Interviewer: The target is an anti-sigma factor from Actinomycetota: MSDRISLTIPARAQYTGVATLVLGGIGSRLDLPYERMDDLQLAVLSVLESGAEQEITVEVEAVAGQLRVSLGPLAEGSGSSQGLGRVLDPLVDSFESVQRGGREWLELELSC

The starting antibody Fv, numbered sequentially along each chain, is: VH: EVQLVQSGAEVKKPGASVKVSCKASGYIFLIYTIHWVRQAPGQGLEWIGGIFPFRRKTYYRRKFQGRVTMTADTSTSTVYMELSSLRSEDTAVYYCARNRLGYPGIIAALHYWGQGTLVTVSS VL: DVQVTQSPSSLSASVGDRVTITCRSSQSLQDIYGISLLSWYLHKPGKAPQLLIYDVSNRFSGVPDRFSGSGSGTDFTLTISSLQPEDFATYYCLQGYTIPATFGQGTKVEIK

In silico complex, binder last:
């Protein structure tokens, strides 16, 4: 099992197909049920839509029966927006905004 | 900027079908639900149904179930509403509108609207 | 299905008047996050509806501060503090808490 998979894409609508394809591949390698794979993809796209500026990095790691996803850098304050939180709550087990290199990132956690 | 651009006005005979398009731009098409609302002459606004393009999941008001079909084409970022077995009371302006939140199953608000499409059903 | 009833069906008013429109739902519209999913729209003939208020009391971008919303649970109010010439229109509330979504029947605000 690889430690971490990282993907950086431009934060533009035409690159959402690349993001969903790569996330689908990651989910397949981790043997995720289709519902969890959909949840992962939708969560990532929602964060990209809500807070990404010019580009976004998605880091995915499987740890002790959980999937950890880091997304950033984000526009300041966007990771804690009420609208985004409402979208993420039914999709992921938990999320929190963190500072990383002086920039806001969002950490997601999904059980497998 | 978010835009919803609808197809032009249609005139149909009773019993026919109509298919109205709604082309979206300026946002990530897959993650927002698009809803269809109509207004018949002298009547209020009426929600018809909605679609979530990511899963192509549809939601229809019961009175339209069996007559309405909503589809999405992700390659063109376009939603379609097809209404069959048209009657004169289906004469209305039909609007597409986007949900404010990306979450399906609720409508937080409809803040972006298409320009409307007049469908006239007459013999 | 959730029923939504507006009152009054119509009213006549003069420029400068305070106008109050009520919307009542057959059940609570409050979700598990404590947010009531009720929004208000302005509709003029020949134009698409325009969002005024979302989540009961939040003014949409560009909406003048003379428009305000209030209420909780099942009872909601739209207030126009000083009616302007451009405010003569039909107003609708929308519950989005459950599918099928439901508009109120509308309130026509006419010039006296």
């Amino acid at each position: 099992m690889s430690d971490r998979i990282s993907l950086t894409i431009p934060a533009r609508a035409q690159y959402t197909g690349v993001a969903t394809l790569v996330l689908g591949g990651i989910g397949s390698r981790l043997d995720l049920p289709y519902e969890r794979m959909d949840d992962l993809q939708l969560a990532v796209l929602s964060v990209l839509e809500s807070g990404a500026e010019q580009e976004i990095t998605v880091e995915v790691e499987a740890v002790a029966g959980q999937l950890r996803v880091s997304l950033g850098p984000l526009a300041e304050g966007s990771g804690s927006s009420q609208g985004l939180g409402r979208v993420l709550d039914p999709l992921v087990d938990s999320f929190e905004s963190v500072q990383r290199g002086g920039r806001e990132w969002l950490e997601l956690e999904l059980s497998c | 900027e978010v835009q919803l651009v609808q197809s032009g006005a249609e005139v149909k005979k009773p019993g026919a079908s109509v298919k109205v398009s709604c082309k979206a731009s300026g946002y990530i098409f897959l993650i927002y639900t698009i809803h269809w609302v109509r207004q018949a002459p002298g009547q209020g606004l009426e929600w018809i149904g909605g679609i979530f393009p990511f899963r192509r999941k549809t939601y229809y008001r019961r009175k339209f179930q069996g007559r309405v079909t909503m589809t999405a084409d992700t390659s063109t970022s376009t939603v379609y509403m097809e209404l069959s077995s048209l009657r004169s009371e289906d004469t209305a302006v039909y609007y597409c509108a986007r949900n404010r939140l990306g979450y399906p199953g609720i409508i937080a608000a409809l803040h972006y609207w298409g320009q409307g499409t007049l469908v006239t059903v007459s013999s | 299905d959730v029923q939504v009833t507006q009152s009054p069906s119509s009213l006549s008013a003069s420029v400068g008047d305070r106008v109050t429109i009520t919307c009542r739902s057959s059940q609570s519209l409050q979700d598990i996050y404590g947010i009531s999913l009720l929004s208000w729209y302005l509709h003029k003939p020949g134009k698409a509806p325009q969002l005024l208020i979302y989540d009961v009391s939040n003014r949409f971008s560009g909406v003048p501060d003379r428009f305000s919303g209030s209420g909780s649970g099942t009872d909601f109010t739209l207030t126009i503090s000083s009616l302007q010439p451009e405010d003569f229109a039909t107003y609708y509330c929308l519950q989005g808490y459950t599918i099928p979504a439901t508009f109120g029947q509308g309130t026509k605000v006419e010039i006296k």

All structures and binding effects here are computed estimates that only experiments could confirm.

What does heavy-chain Ile106Val do?

Designer: Predicted binding is essentially unchanged. This CDR-H3 isoleucine only grazes target Arg86, and the shorter valine makes no consistent contact, so there seems little to lose. The starting design remains the reference, the best design so far, on which each trial builds.

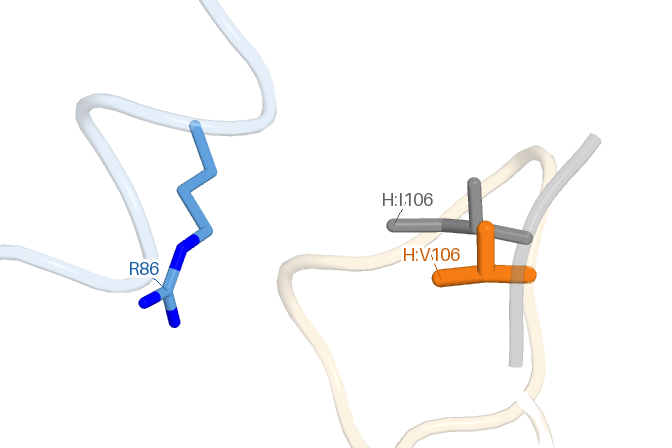
Heavy-chain Ile106Val beside target Arg86, with the old side chain gray, the new one orange and the target blue. Only one of the repeated predictions is pictured each time, with dashes for its possible hydrogen bonds; a bond that most other predictions lack is treated as absent in the text.

Interviewer: What about heavy-chain Ile31Leu/Phe52Tyr with light-chain Tyr33Asp?

Designer: Predicted binding is greatly reduced. In the reference, heavy-chain Ile31 rests against target Leu42, Leu45 and Glu49, and heavy-chain Phe52 also meets Leu42. Light-chain Tyr33 lies against target Arg86 and hydrogen-bonds to Asp89, which might repel an aspartate. The variant cannot be placed reliably, however, and no single change can be blamed.

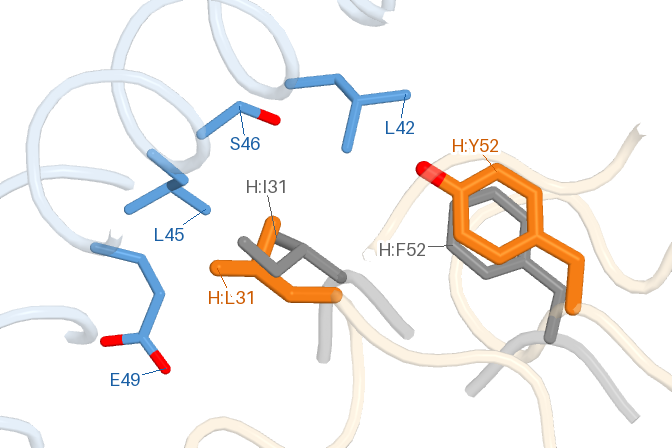
Heavy-chain Ile31Leu/Phe52Tyr with target Leu42, Leu45, Ser46 and Glu49.

Interviewer: And heavy-chain Ile28Val/Phe52Trp/Arg98Lys?

Designer: That is a large predicted loss. Ile28, in CDR-H1, normally fits against target Thr16, Leu48 and Glu49, while heavy-chain Arg98 just brushes Glu49. Valine may underfill its site, or tryptophan may crowd target Leu42, but there is no dependable model of this complex to check.

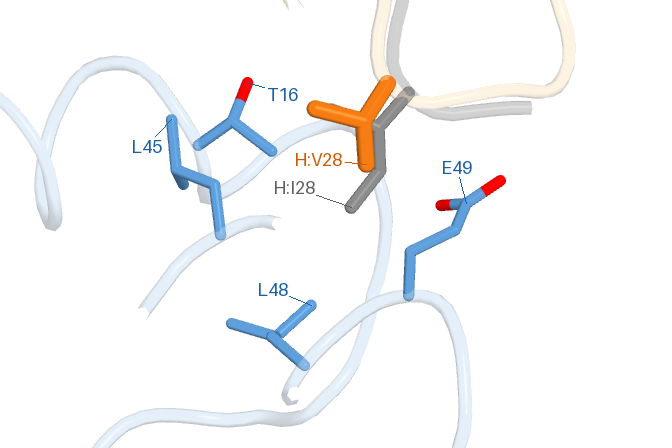
Heavy-chain Ile28Val with target Thr16, Leu45, Leu48 and Glu49.

Interviewer: How does heavy-chain Ile28Lys fare alone?

Designer: It is expected to hurt badly, and its binding geometry is uncertain. Target Glu49 might look like a partner for lysine, but the reference hydrogen-bonds to it through the backbone at this position. The side chain packs beside target Thr16 and Leu48, where a flexible, charged group is probably a poor substitute for a branched hydrocarbon.

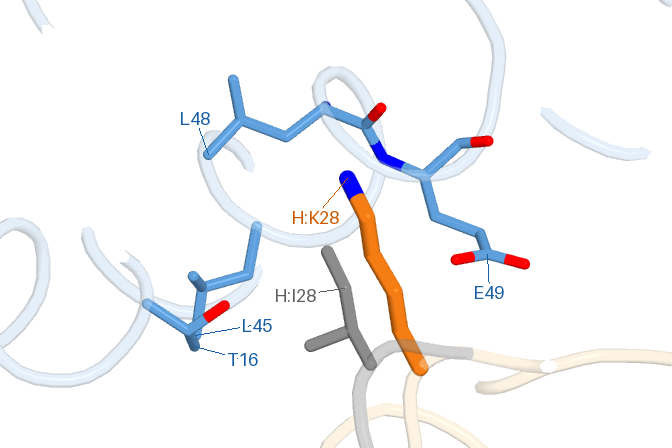
Heavy-chain Ile28Lys with target Thr16, Leu45, Leu48 and Glu49.

Interviewer: What happens with heavy-chain Ile28Tyr/Tyr32Asn/Tyr103Phe?

Designer: Predicted binding is reduced. Tyr28 keeps the isoleucine's contacts and reaches target Ala13. Asn32 replaces packing against target Glu49 with a hydrogen bond, and Phe103 keeps target Pro90 but loses Val87. Salt bridges also appear from heavy-chain Arg98 to target Glu49 and from light-chain Asp55 to target Arg86. The lost packing may outweigh these additions, though the changes cannot be separated.

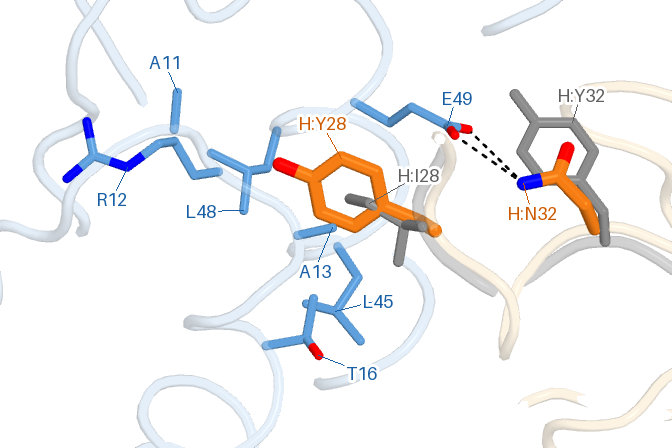
Heavy-chain Ile28Tyr/Tyr32Asn with target residues including Ala13, Thr16, Leu48 and Glu49.

Interviewer: What about light-chain Gln30Lys?

Designer: Predicted binding stays about the same. Neither side chain at this CDR-L1 position engages the target consistently, so the added charge has no evident partner. The reference keeps glutamine.

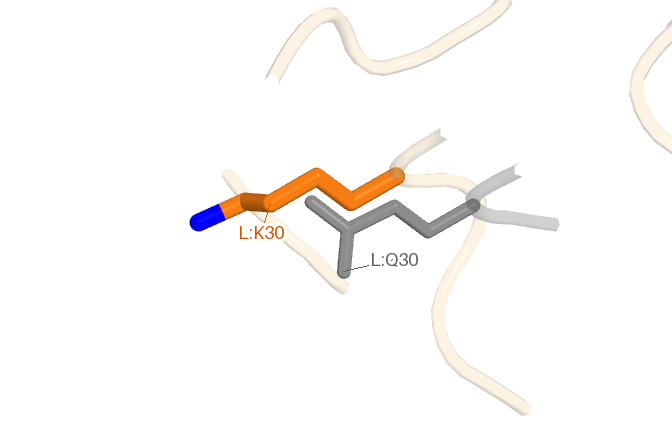
Light-chain Gln30Lys, with no target residue near enough to draw.

Interviewer: And heavy-chain Tyr27Asn/Phe52Leu/Phe54Arg?

Designer: Together they bring a large predicted loss. Tyr27 only skims the target, but the CDR-H2 phenylalanines both cover target Leu42, and Phe54 also meets target Asp38 and Gln41. Removing those rings plausibly spoils the fit against this helix. That remains an inference, since the changes come together and the variant has no trustworthy placement.

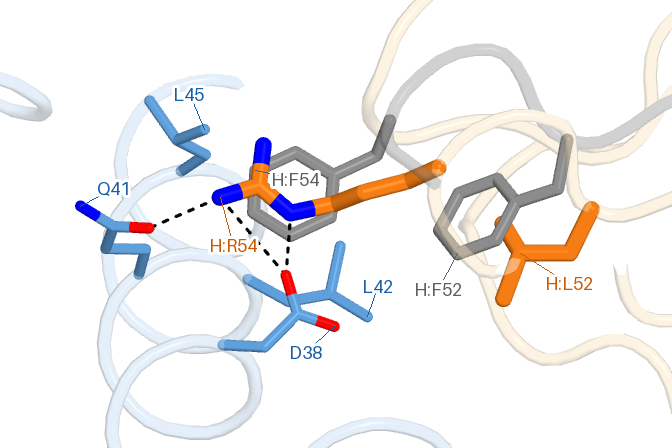
Heavy-chain Phe52Leu/Phe54Arg with target Asp38, Gln41, Leu42 and Leu45.

Interviewer: What comes of heavy-chain Ile28Tyr/Leu101Asn with light-chain Tyr33Gln?

Designer: They are expected to hurt. Tyr28 reaches target Arg12 and Ala13 but loses the backbone hydrogen bond to Glu49. Where Leu101 sits against target Gly83 and Arg86, asparagine makes only glancing contact with Arg86 and Val87. Light-chain Gln33 still hydrogen-bonds to target Asp89 but lacks the ring's packing. Keeping a polar contact may not compensate for lost surface, though no change is isolated here.

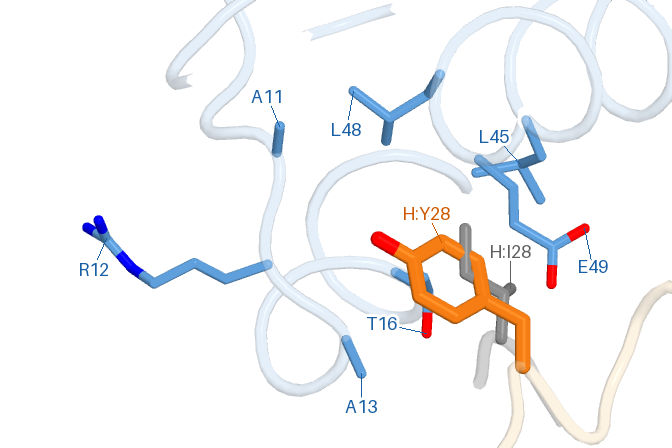
Heavy-chain Ile28Tyr with target residues including Arg12, Ala13, Thr16, Leu48 and Glu49.

Interviewer: What does heavy-chain Phe54Tyr do?

Designer: It reduces predicted binding. Tyrosine hydrogen-bonds to target Asp38 and Gln41 and still rests on Asp38 and Leu42, but no longer packs against Gln41. Polar groups must shed water to pair up, and the new bonds may not repay that cost.

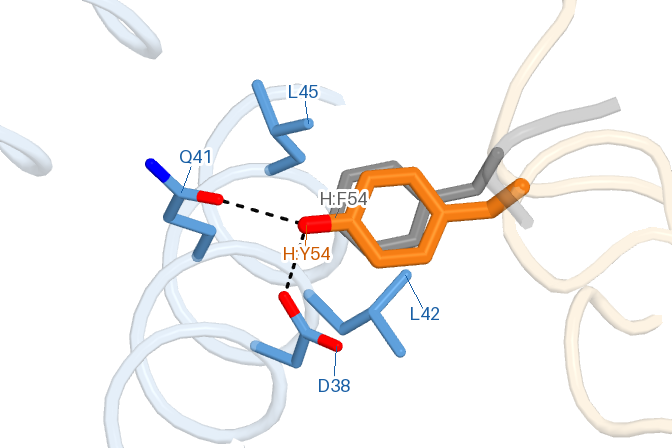
Heavy-chain Phe54Tyr with target Asp38, Gln41, Leu42 and Leu45.

Interviewer: And heavy-chain Ile31Gln?

Designer: Predicted binding falls sharply, and no reliable arrangement of the complex emerges. Isoleucine presents a nonpolar surface to target Leu42 and Leu45, which glutamine's polar amide probably matches poorly.

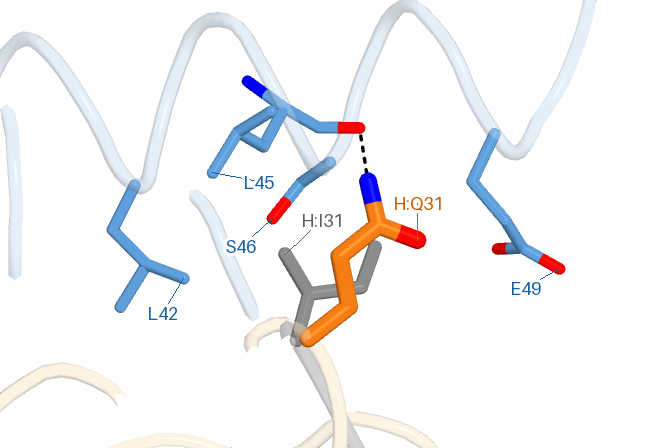
Heavy-chain Ile31Gln with target Leu42, Leu45, Ser46 and Glu49.

Interviewer: How about heavy-chain Ile31Pro?

Designer: This is a predicted loss too, though smaller than with glutamine. Proline keeps target Leu45, which heavy-chain Leu30 and Phe54 now also touch, but loses target Leu42 and Glu49. Being nonpolar seems insufficient here without isoleucine's reach and shape.

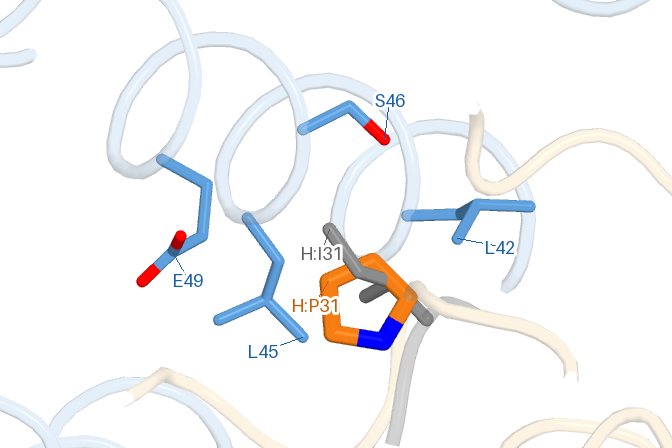
Heavy-chain Ile31Pro with target Leu42, Leu45, Ser46 and Glu49.

Interviewer: What is the effect of light-chain Asp31Ser?

Designer: It is expected to hurt. The CDR-L1 aspartate forms a salt bridge with target Arg86, whereas the short, neutral serine makes no lasting contact. This suggests that negative charge near Arg86 is useful.

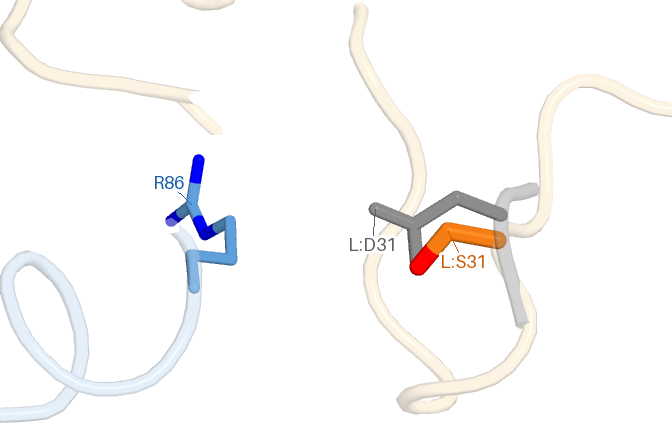
Light-chain Asp31Ser with target Arg86.

Interviewer: What about heavy-chain Tyr103Arg?

Designer: Predicted binding is improved, and this becomes the reference. The CDR-H3 arginine keeps contact with target Pro90 and gives up Val87. Around target Arg86, light-chain Asp55 gains a salt bridge, light-chain Leu37 loses contact, and heavy-chain Arg100 brings a positive charge close. The bridge may contribute, but it also appears in variants with predicted losses, so the contacts do not fully explain the gain.

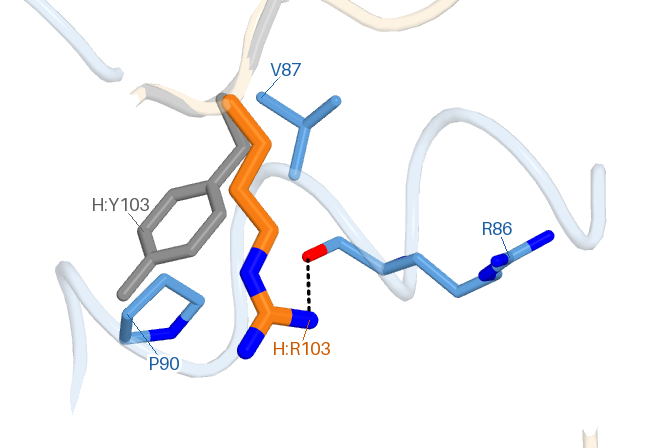
Heavy-chain Tyr103Arg with target Arg86, Val87 and Pro90.

Interviewer: And heavy-chain Ala108Asp on that reference?

Designer: It gives a predicted gain and is carried forward. Alanine at this CDR-H3 position has no regular target contact, while aspartate just reaches target Arg86. There is no salt bridge in this model, but opposite charges attract at a distance, which could account for the benefit.

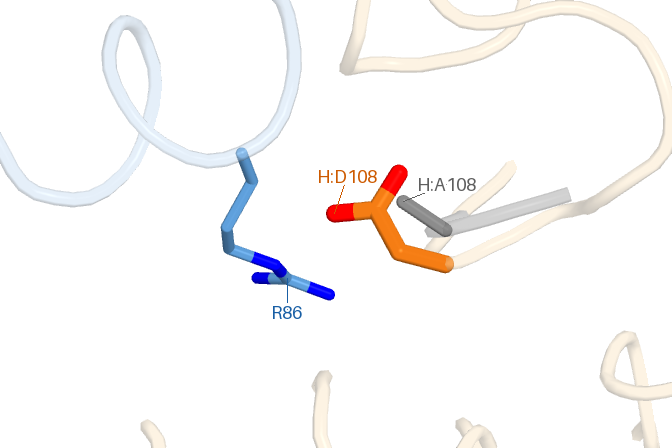
Heavy-chain Ala108Asp with target Arg86.

Interviewer: How does heavy-chain Ile28Ala/Ile31Phe with light-chain Asp55Gln fare?

Designer: Predicted binding is greatly reduced, so the reference stands. Alanine removes most of the side chain facing target Thr16 and Leu48. Phenylalanine may be too bulky where Ile31 now meets target Leu45, Ser46 and Glu49, and glutamine cannot keep the CDR-L2 salt bridge to target Arg86. Any of these could matter, and the variant's own contacts are too uncertain to read.

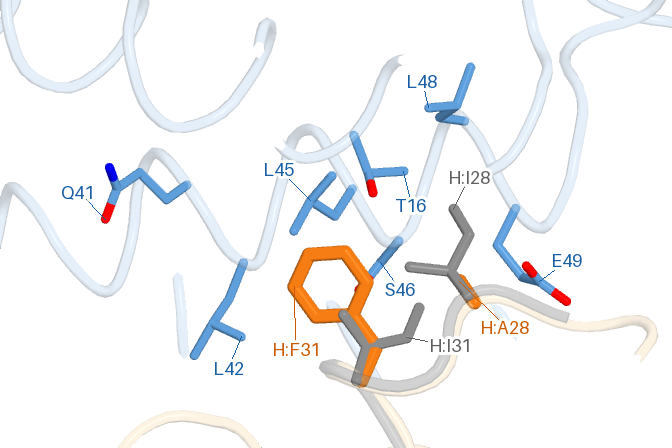
Heavy-chain Ile28Ala/Ile31Phe overlaid on the reference pose, with target residues including Thr16, Leu45, Ser46, Leu48 and Glu49.

Interviewer: What about heavy-chain Arg100Ile/His111Gln with light-chain Val56Ala?

Designer: The combination is expected to help and becomes the reference. None of the new side chains holds a target contact, but Arg100's positive charge beside target Arg86 is gone, and heavy-chain Asp108 now forms a salt bridge with that arginine. Relief of repulsion is plausible, although heavy-chain Arg103 now lies near Arg86 instead, and heavy-chain Ile31 loses target Ser46. No single change can take the credit.

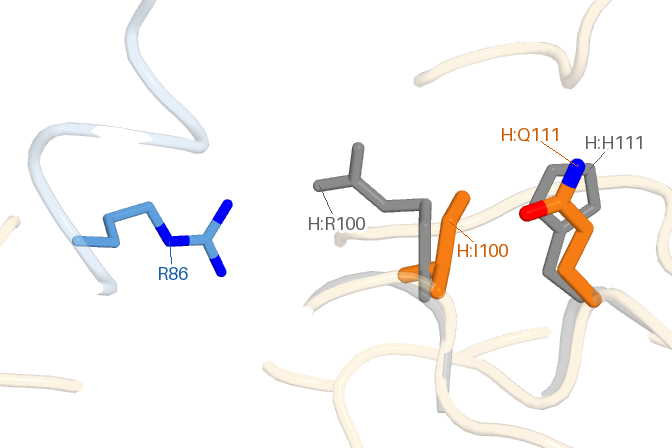
Heavy-chain Arg100Ile/His111Gln with target Arg86.

Interviewer: Which design is best overall?

Designer: The one carrying heavy-chain Arg100Ile/Tyr103Arg/Ala108Asp/His111Gln and light-chain Val56Ala, whose predicted binding is greatly improved over the start. Its sequence is: VH: EVQLVQSGAEVKKPGASVKVSCKASGYIFLIYTIHWVRQAPGQGLEWIGGIFPFRRKTYYRRKFQGRVTMTADTSTSTVYMELSSLRSEDTAVYYCARNILGRPGIIDALQYWGQGTLVTVSS VL: DVQVTQSPSSLSASVGDRVTITCRSSQSLQDIYGISLLSWYLHKPGKAPQLLIYDASNRFSGVPDRFSGSGSGTDFTLTISSLQPEDFATYYCLQGYTIPATFGQGTKVEIK

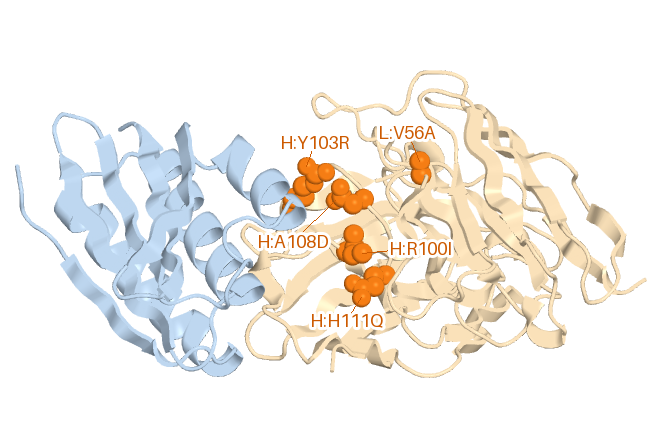
The whole final complex, with the target pale blue, the binder pale orange and side chains that differ from the start as orange spheres.

Interviewer: What does this target want from a binder?

Designer: The predictions favor well-fitted nonpolar side chains along the target helix from Asp38 to Glu49. On the heavy chain, that means Ile28 against target Thr16 and Leu48, Ile31 against target Leu45, and Phe52 and Phe54 over target Leu42. Polar contacts flank them, from heavy-chain Tyr32 to target Glu49 and heavy-chain Arg55 to target Asp38.

Around target Arg86, they favor acidic partners, supplied in the best design by heavy-chain Asp108 and light-chain Asp55, and at the start by light-chain Asp31. Heavy-chain Leu101 and light-chain Tyr33 and Ile35 pack against that arginine, with the tyrosine also hydrogen-bonding to target Asp89.

They argue against lysine at heavy-chain position 28, glutamine or proline at 31, a hydroxyl on Phe54, and removing acids near target Arg86. Added hydrogen bonds are not expected to help when they cost close packing.